# An antibody Fv against a Brachyspira DUF4406 protein

The surface this antibody covers is a patchwork of helices and loops on a DUF4406 domain-containing protein from Brachyspira. The helices offer acidic side chains and aromatic rings, while the loops add exposed backbone and some nonpolar surface. All structures here are computed, as is every verdict on whether binding rises, falls or holds.

Target sequence, possibly a single domain of the protein: MEKIKIYLSGAITGRENYEQEFYEARDKVADFMKSRNIDCEVIVPCDYDYLNKTGIWEEYLKNDIKLLLDSDCLIDIENESYESKGAMLEKRICLSLGIPKYASIKYNM

Starting Fv: VH: EVQLVESGPSLVKPSQTLSLTCSVTGDSITYGRWNWIRKFPGNKLEFMGYIRYGDRTEYKPSLKSRISITRDTSKNQYFLQLNSVTAEDTATYYCARARRVDDGGSWAYDYWGQGTSVTVSS VL: DIQMTQTTSSLSASLGDGITISCRASQDIYKLLNWYQQKPDGTVKLLIYYADKLHSGVPSRFSGSGSGTDYSLTISNLEQEDIATYFCQQVYDWDGTFGGGTKLEIK

A model of the two together, with the target as the first chain:
């Protein structure tokens, strides 16, 4: 209820270690928020793949958008996400809806 | 280089539990999907299940009542247990790494073990 | 379950020839299809993913095509090392069913 929901956005296509990149980013975000005494829930899209009935890109995208819309902000993990259609669409949704978005946590959190 | 090696008994009696180990080198099993696949006589391949981050598992529905996949990340090994086996479980068993290859749900088995032959017989 | 059919169970060809192996799905799988090679010694390798994308390290004489329910693996300039059984796999459903395999022999 009072937890801040943070959606993680990043590239998957062509990245062998994308899952590691997402979960390491989650841990850094969680550590940063804990150091600020902010209670948070970090939404990693990989955790929700089981909700998709098929492998069709549009179904994955629709469910990811639902997760984003239920979140308070987006953090881009900056794993070359500028080349990802899904990640770029997610940022555009944030811009259009006024959902705050932030850059990589590696250097600036 | 990622390598997967299956080990376990080659002969199991009906009604017993088949237990296999996959030993992985060249990658951490912490991330990714770590699968068991079997090939029956006659070249029929069947996905059985996988384990992933957080010890989460997905099993083929027809096997769900008898299968268990677990892992030990400190040894970089994952395991198959198949209960109440019958002769129909006679197959070559493979471990395999799956990776998601695009932003959708497309995935592929990019590394396979050599396979281990298991016969279920009295 | 989505049924994957490889109607040709075995074929023979000569070195240097081209061959095409077919795979048919019982429904549209939206190009969510992989091809695998299993050598006689039992080793399995990924060749093609997403119907037509070549996996890293796979020779360019291998190619994939298709859409809808009909898919093909083409091997040009056959070499002795291409003796193997070839499997297609749909990945439209999470449980990933396989075709029955096509054994290639070279004379």

Numbering runs sequentially along each chain and follows no antibody scheme. Each design is made from, and compared with, the current lead, initially the starting Fv.

## 1. Heavy-chain G104S

The heavy-chain G104S substitution is predicted to decrease affinity sharply. This CDR-H3 glycine only grazes target G55, W57 and Y60, yet serine leaves no reliable model of the complex. The loop may need glycine's backbone freedom, or may lack room for a side chain.

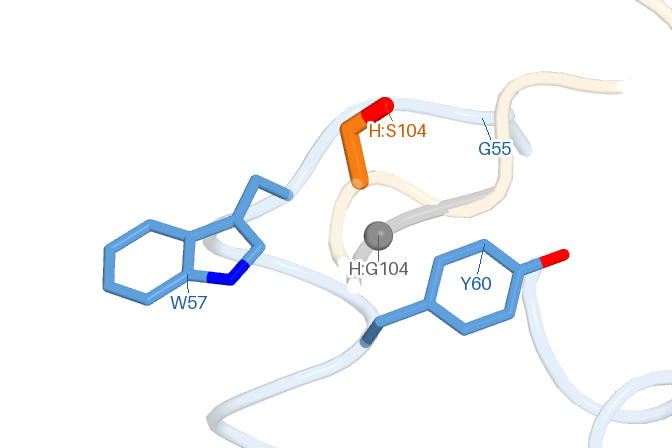
Heavy-chain G104S near target G55, W57 and Y60, with the old residue gray, the new one orange and target residues blue. In every panel, a dashed line is a polar contact in that particular model; the text goes by what most predictions agree on, which may be fewer bonds.

## 2. Heavy-chain R56I

The heavy-chain R56I variant is a much weaker binder than the current lead in the prediction. In CDR-H2, the arginine lies against target D47, forming a salt bridge and hydrogen-bonding to its backbone. Isoleucine can form neither bond, which probably explains why no convincing binding arrangement emerges.

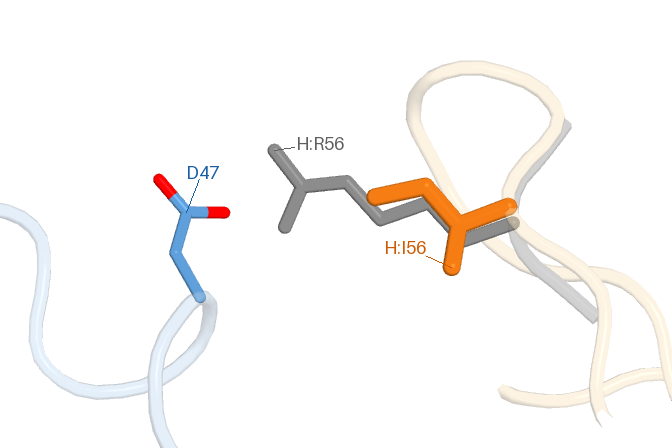
Heavy-chain R56I beside target D47.

## 3. Heavy-chain R52N and Y53K

The computed verdict on heavy-chain R52N with Y53K is a major setback. Both sit in CDR-H2. R52 forms salt bridges with target E19 and D47 and hydrogen-bonds to target Y23, while Y53 rests against target Y23 and R26 and hydrogen-bonds to the latter. Asparagine loses reach and charge, and lysine brings a positive charge toward an arginine. Either could be why the variant cannot be placed reliably.

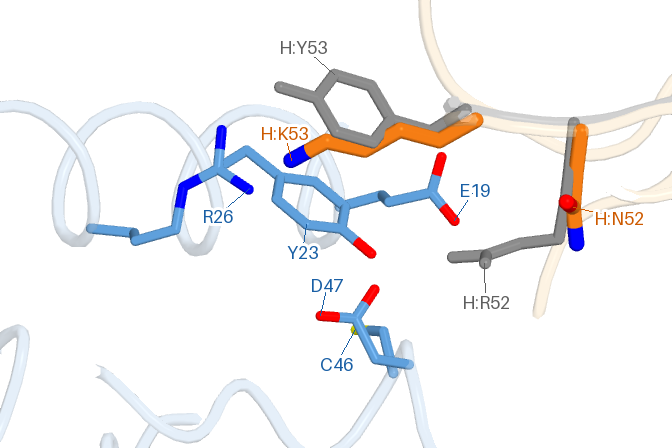
Heavy-chain R52N and Y53K, overlaid on the earlier pose, with target E19, Y23, R26 and D47.

## 4. Heavy-chain R56A and D103S

The modelled complex bearing heavy-chain R56A and D103S is likely far looser than with the current lead, and its geometry is uncertain. Alanine cannot keep the arginine's hold on target D47, and serine replaces a CDR-H3 aspartate that hydrogen-bonds to target T13 and S84. Design 2 suggests that losing R56 could be enough, so this says little about S103.

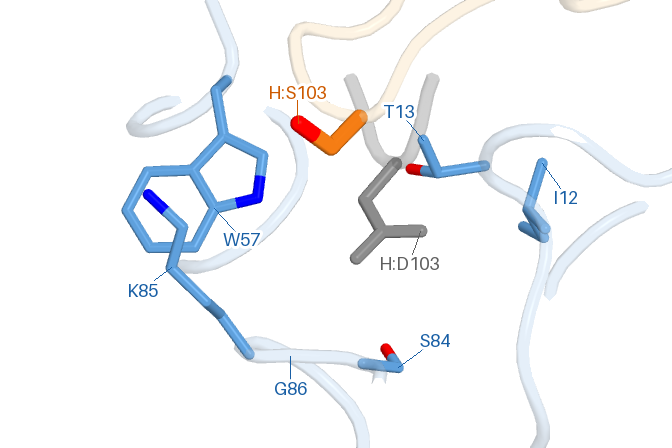
Heavy-chain D103S, overlaid on the earlier pose, near target T13, W57 and S84.

## 5. Heavy-chain R100T

With heavy-chain R100T included, the binder is expected to fall far short of the current lead. This CDR-H3 arginine stretches along target I12, Y18 and Y60 and forms a salt bridge with target D49. Threonine is probably too short to span that surface, and it yields no dependable pose.

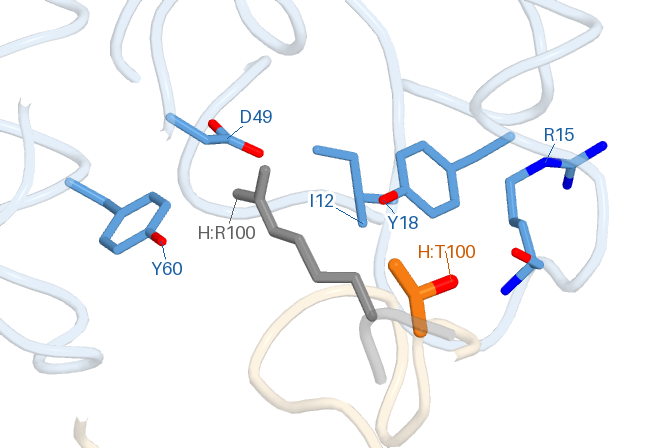
Heavy-chain R100T, overlaid on the earlier pose, with target I12, Y18, D49 and Y60.

## 6. Heavy-chain R52Y and light-chain L32D

Together, heavy-chain R52Y and light-chain L32D greatly decrease predicted affinity. Tyrosine cannot reproduce the arginine's salt bridges to target E19 and D47. In CDR-L1, aspartate puts a charge where leucine covers target G55 and I56, and burying a charge is costly. Without a trustworthy structure, the two effects cannot be separated.

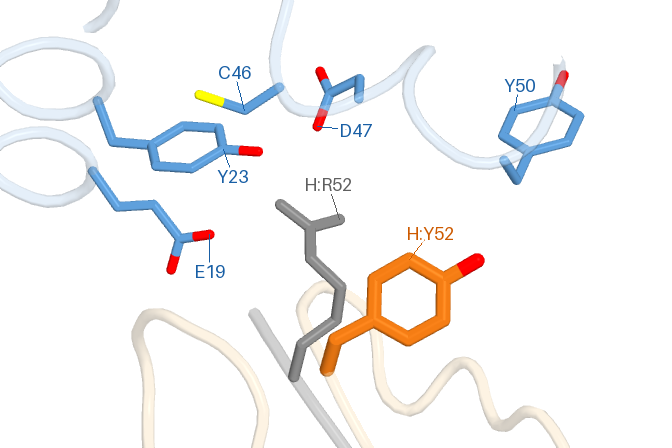
Heavy-chain R52Y, overlaid on the earlier pose, with target E19, Y23 and D47.

## 7. Heavy-chain D110S and light-chain H55Q

The variant with heavy-chain D110S and light-chain H55Q is predicted to bind more strongly than the current lead, and both substitutions carry forward. In CDR-H3, D110 sits near the similarly charged target E16, whereas serine makes no lasting contact. The CDR-L2 position has none before or after.

Nearby, heavy-chain R99 settles against target E16 and heavy-chain R100 hydrogen-bonds to target Y18, while heavy-chain D103 loses its bond to target S84. Relief of repulsion is a plausible explanation, although neither substitution is tested alone.

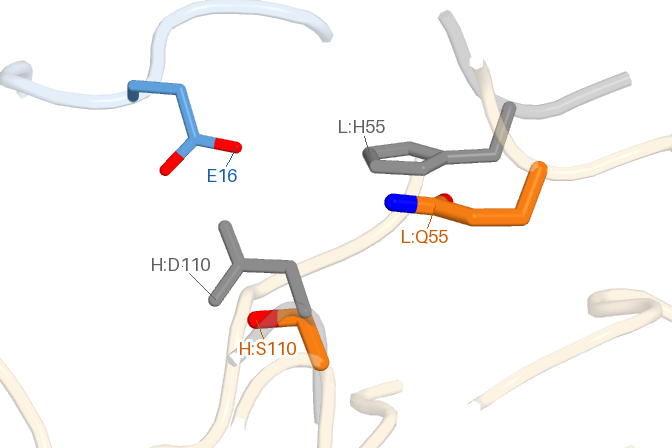
Heavy-chain D110S and light-chain H55Q, shown with target E16.

## 8. Heavy-chain R100H

Heavy-chain R100H is a predicted setback. Histidine still lies against target I12 but loses the arginine's contacts with target Y18, D49 and Y60. New interactions elsewhere, including a salt bridge from heavy-chain R52 to target D49, apparently do not compensate. As with threonine, the shorter side chain seems unable to cover the site.

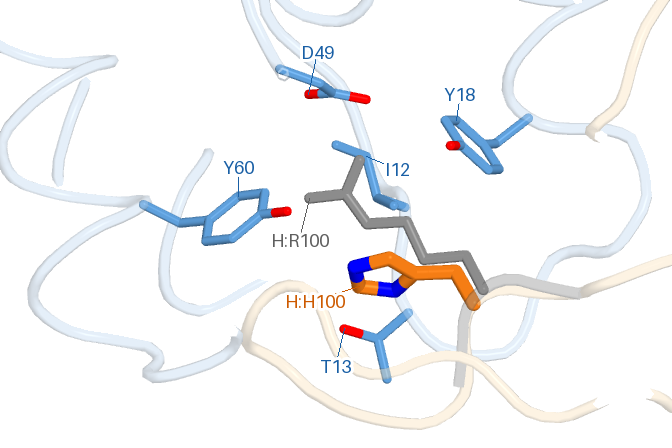
Heavy-chain R100H among target I12, Y18, D49 and Y60.

## 9. Light-chain Y92R

The complex bearing light-chain Y92R is likely no different in computed strength, so the current lead stays. In CDR-L3, tyrosine lies against target T54 and I56 and bonds backbone to backbone with target G55. Arginine keeps the G55 and I56 contacts and adds a backbone hydrogen bond with T54, which may explain the tolerance.

Elsewhere, gains and losses appear to balance. Heavy-chain E58 engages target Y50 and K53, for example, while heavy-chain R100 loses its bonds to target Y18 and D49.

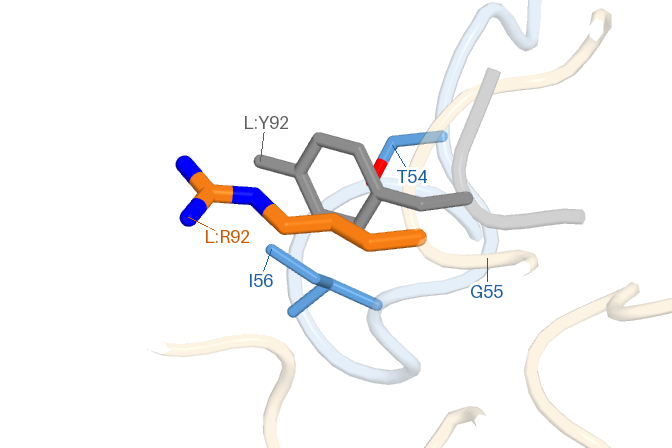
Light-chain Y92R against target T54, G55 and I56.

## 10. Heavy-chain R97W and D103S

Carrying heavy-chain R97W and D103S, the binder is expected to underperform the current lead. In CDR-H3, tryptophan touches target E16 but cannot keep the arginine's salt bridge. D103 only brushes target W57 in this lead, and serine actually adds contact, lying against target T13 and W57 with a backbone hydrogen bond to T13. The lost charge pair is the likelier cause, though heavy-chain R100 also gives up its bond to target Y18.

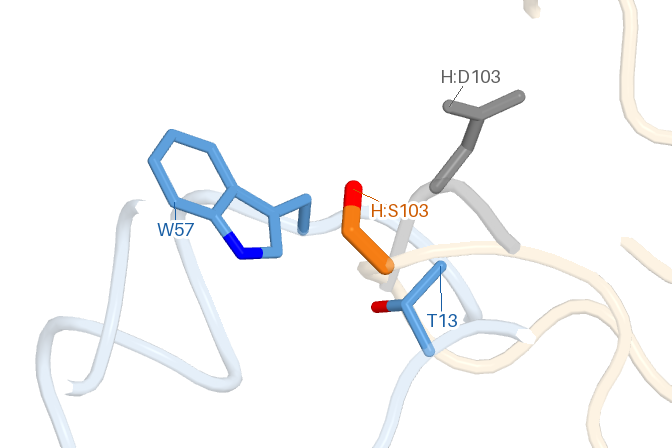
Heavy-chain D103S with target T13 and W57.

## 11. Heavy-chain Y53N and light-chain Y92I

Heavy-chain Y53N with light-chain Y92I sharply decreases predicted affinity, leaving no well-defined complex. Asparagine lacks the ring that meets target Y23 and R26, and isoleucine changes the shape presented to target T54 and I56. Since light-chain position 92 accepts arginine, suspicion leans toward heavy-chain Y53, but a branched isoleucine could be harmful too.

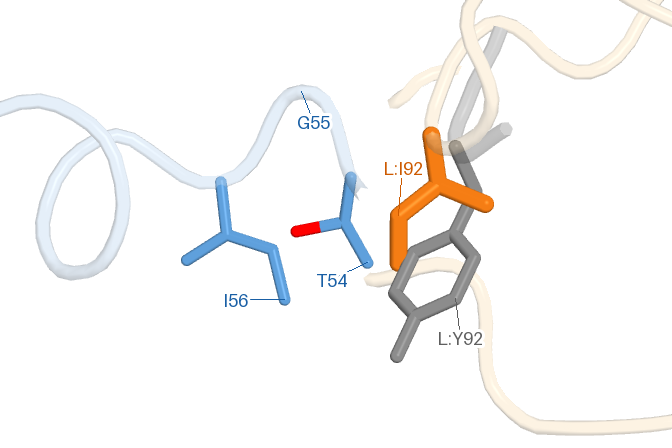
Light-chain Y92I, overlaid on the earlier pose, with target T54, G55 and I56.

## 12. Heavy-chain T30K and G105P

The variant with heavy-chain T30K and G105P is computed to be a stronger binder, and becomes the current lead. Position 30 makes no persistent target contact as either residue. In CDR-H3, proline trades glycine's backbone hydrogen bond to target G55 for packing against target N52, G55 and Y60. Its ring may also stiffen the loop, though a contribution from the lysine cannot be excluded.

Heavy-chain D103 gains a salt bridge with target K85, and heavy-chain D102 a backbone hydrogen bond to target T13. Heavy-chain R100 loses target Y18 and D49, so those contacts appear dispensable here.

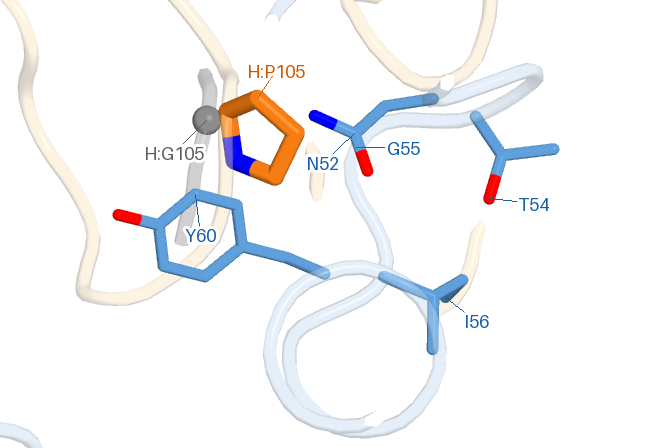
Heavy-chain G105P near target N52, G55 and Y60.

## 13. Light-chain Y30L and L32V

The predicted result for light-chain Y30L with L32V is a setback. In CDR-L1, leucine at position 30 still meets target I56, as tyrosine does. Valine at 32 only skims target G55 and I56, where leucine sits snugly against G55. Both replacements are smaller, so thinner coverage of this loop is a reasonable inference.

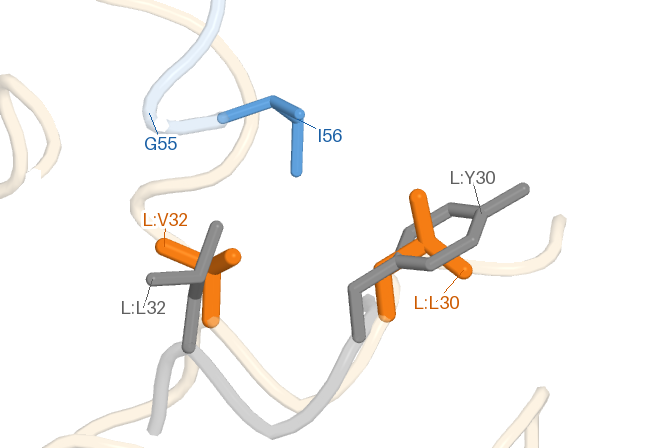
Light-chain Y30L and L32V beside target G55 and I56.

## 14. Heavy-chain R33L and D103Y

The modelled complex bearing heavy-chain R33L and D103Y is likely much looser than with the current lead, with no credible pose. Leucine cannot keep the CDR-H1 arginine's salt bridge to target D49. Tyrosine replaces an aspartate that now hydrogen-bonds to target T13, rests on W57 and pairs with K85. Lost charge pairing at either position, or crowding by the ring, could be responsible.

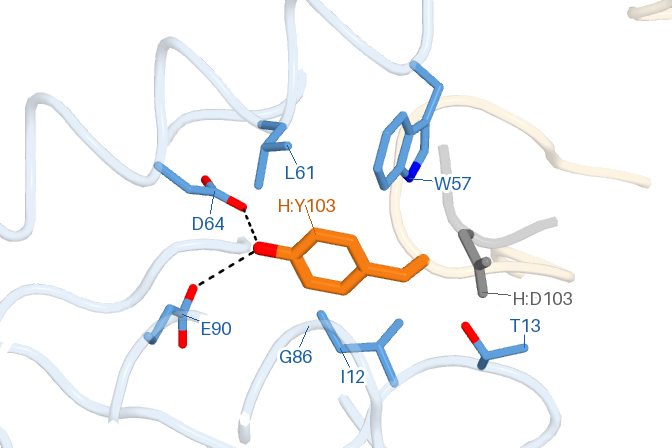
Heavy-chain D103Y with target I12, T13 and W57.

## 15. Heavy-chain G32D and Y111S

With heavy-chain G32D and Y111S, the binder is expected to trail the current lead by a wide margin, and its placement is unresolved. The backbone of G32 in CDR-H1 hydrogen-bonds to target E19, so aspartate brings bulk and negative charge toward an acid. Y111 in CDR-H3 has only glancing contact with target E16, but its ring could support the antibody's own structure.

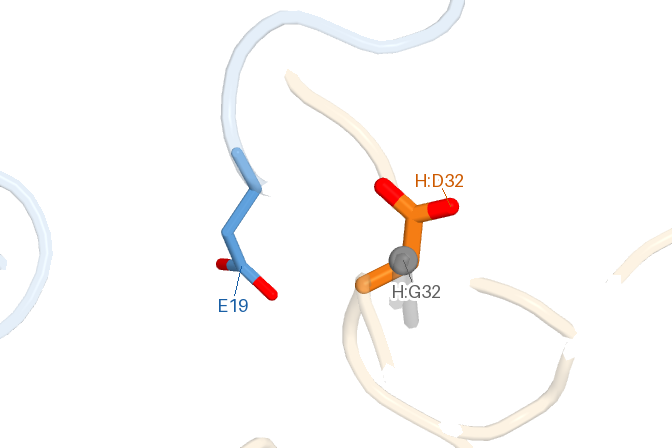
Heavy-chain G32D next to target E19.

## 16. Heavy-chain V101L and P105G

Heavy-chain V101L with P105G decreases predicted affinity. In CDR-H3, leucine just reaches target T13 and G14, where valine has no stable contact. Glycine restores the backbone bond to target G55 but gives up proline's packing against target N52, G55 and Y60.

Heavy-chain R100 recovers target Y18 and D49, while heavy-chain D102 and D103 lose their bonds to target T13. This supports a role for proline, though V101L clouds the comparison.

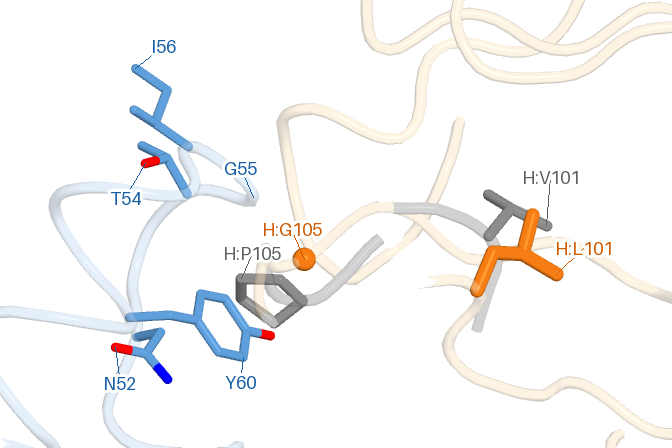
Heavy-chain V101L and P105G, shown with target N52, G55 and Y60.

## 17. Heavy-chain D102N

The heavy-chain D102N variant is a stronger predicted binder than the current lead, and it is kept. This CDR-H3 position loses its backbone hydrogen bond to target T13 and now only brushes it, while heavy-chain R100 returns to target Y18. The position's own contacts do not explain the gain. Removing a negative charge near an acidic surface may help.

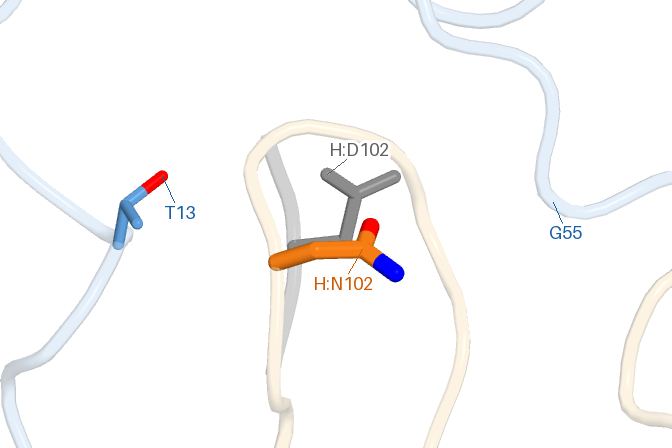
Heavy-chain D102N near target T13 and G55.

## What the predictions favor

Design 17 is the best overall, with a confidently modelled interface and far better predicted binding than the starting Fv. It carries heavy-chain T30K, D102N, G105P and D110S, plus light-chain H55Q.

Final Fv: VH: EVQLVESGPSLVKPSQTLSLTCSVTGDSIKYGRWNWIRKFPGNKLEFMGYIRYGDRTEYKPSLKSRISITRDTSKNQYFLQLNSVTAEDTATYYCARARRVNDGPSWAYSYWGQGTSVTVSS VL: DIQMTQTTSSLSASLGDGITISCRASQDIYKLLNWYQQKPDGTVKLLIYYADKLQSGVPSRFSGSGSGTDYSLTISNLEQEDIATYFCQQVYDWDGTFGGGTKLEIK

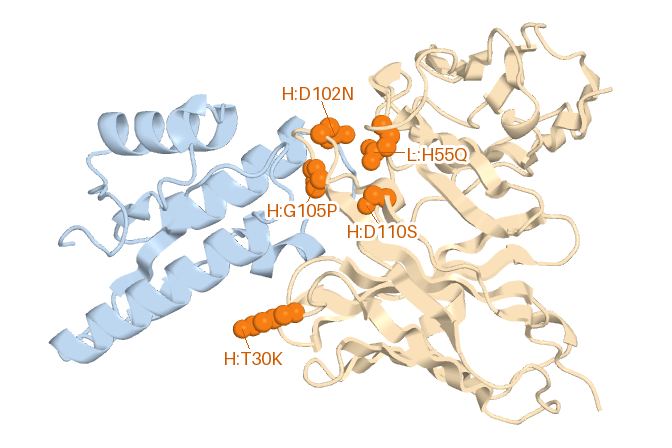
The final complex, with the target pale blue, the binder pale orange and side chains that differ from the start as orange spheres.

The predictions favor arginines facing the target's acids: heavy-chain R33 at target D49, R52 at E19, R56 at D47 and R97 at E16. Of these, only R56 is tested alone. Heavy-chain position 100 also favors arginine, apparently for its reach across target I12, Y18 and Y60. Heavy-chain Y31 and Y53 supply rings against target Y23.

Around the target's N52–I56 loop, the models favor proline at heavy-chain 105, glycine at heavy-chain 104, and tyrosine and leucine at light-chain 30 and 32. Light-chain 92 accepts tyrosine or arginine, both of which keep the backbone bond to target G55.

Acidic side chains seem to need a partner, as heavy-chain D103 has in target K85, and neutral polar residues are favored at heavy-chain 102 and 110. The predictions argue against replacing the anchoring arginines, shrinking the CDR-L1 side chains, enlarging heavy-chain G104, or placing negative charge beside target E16 or E19.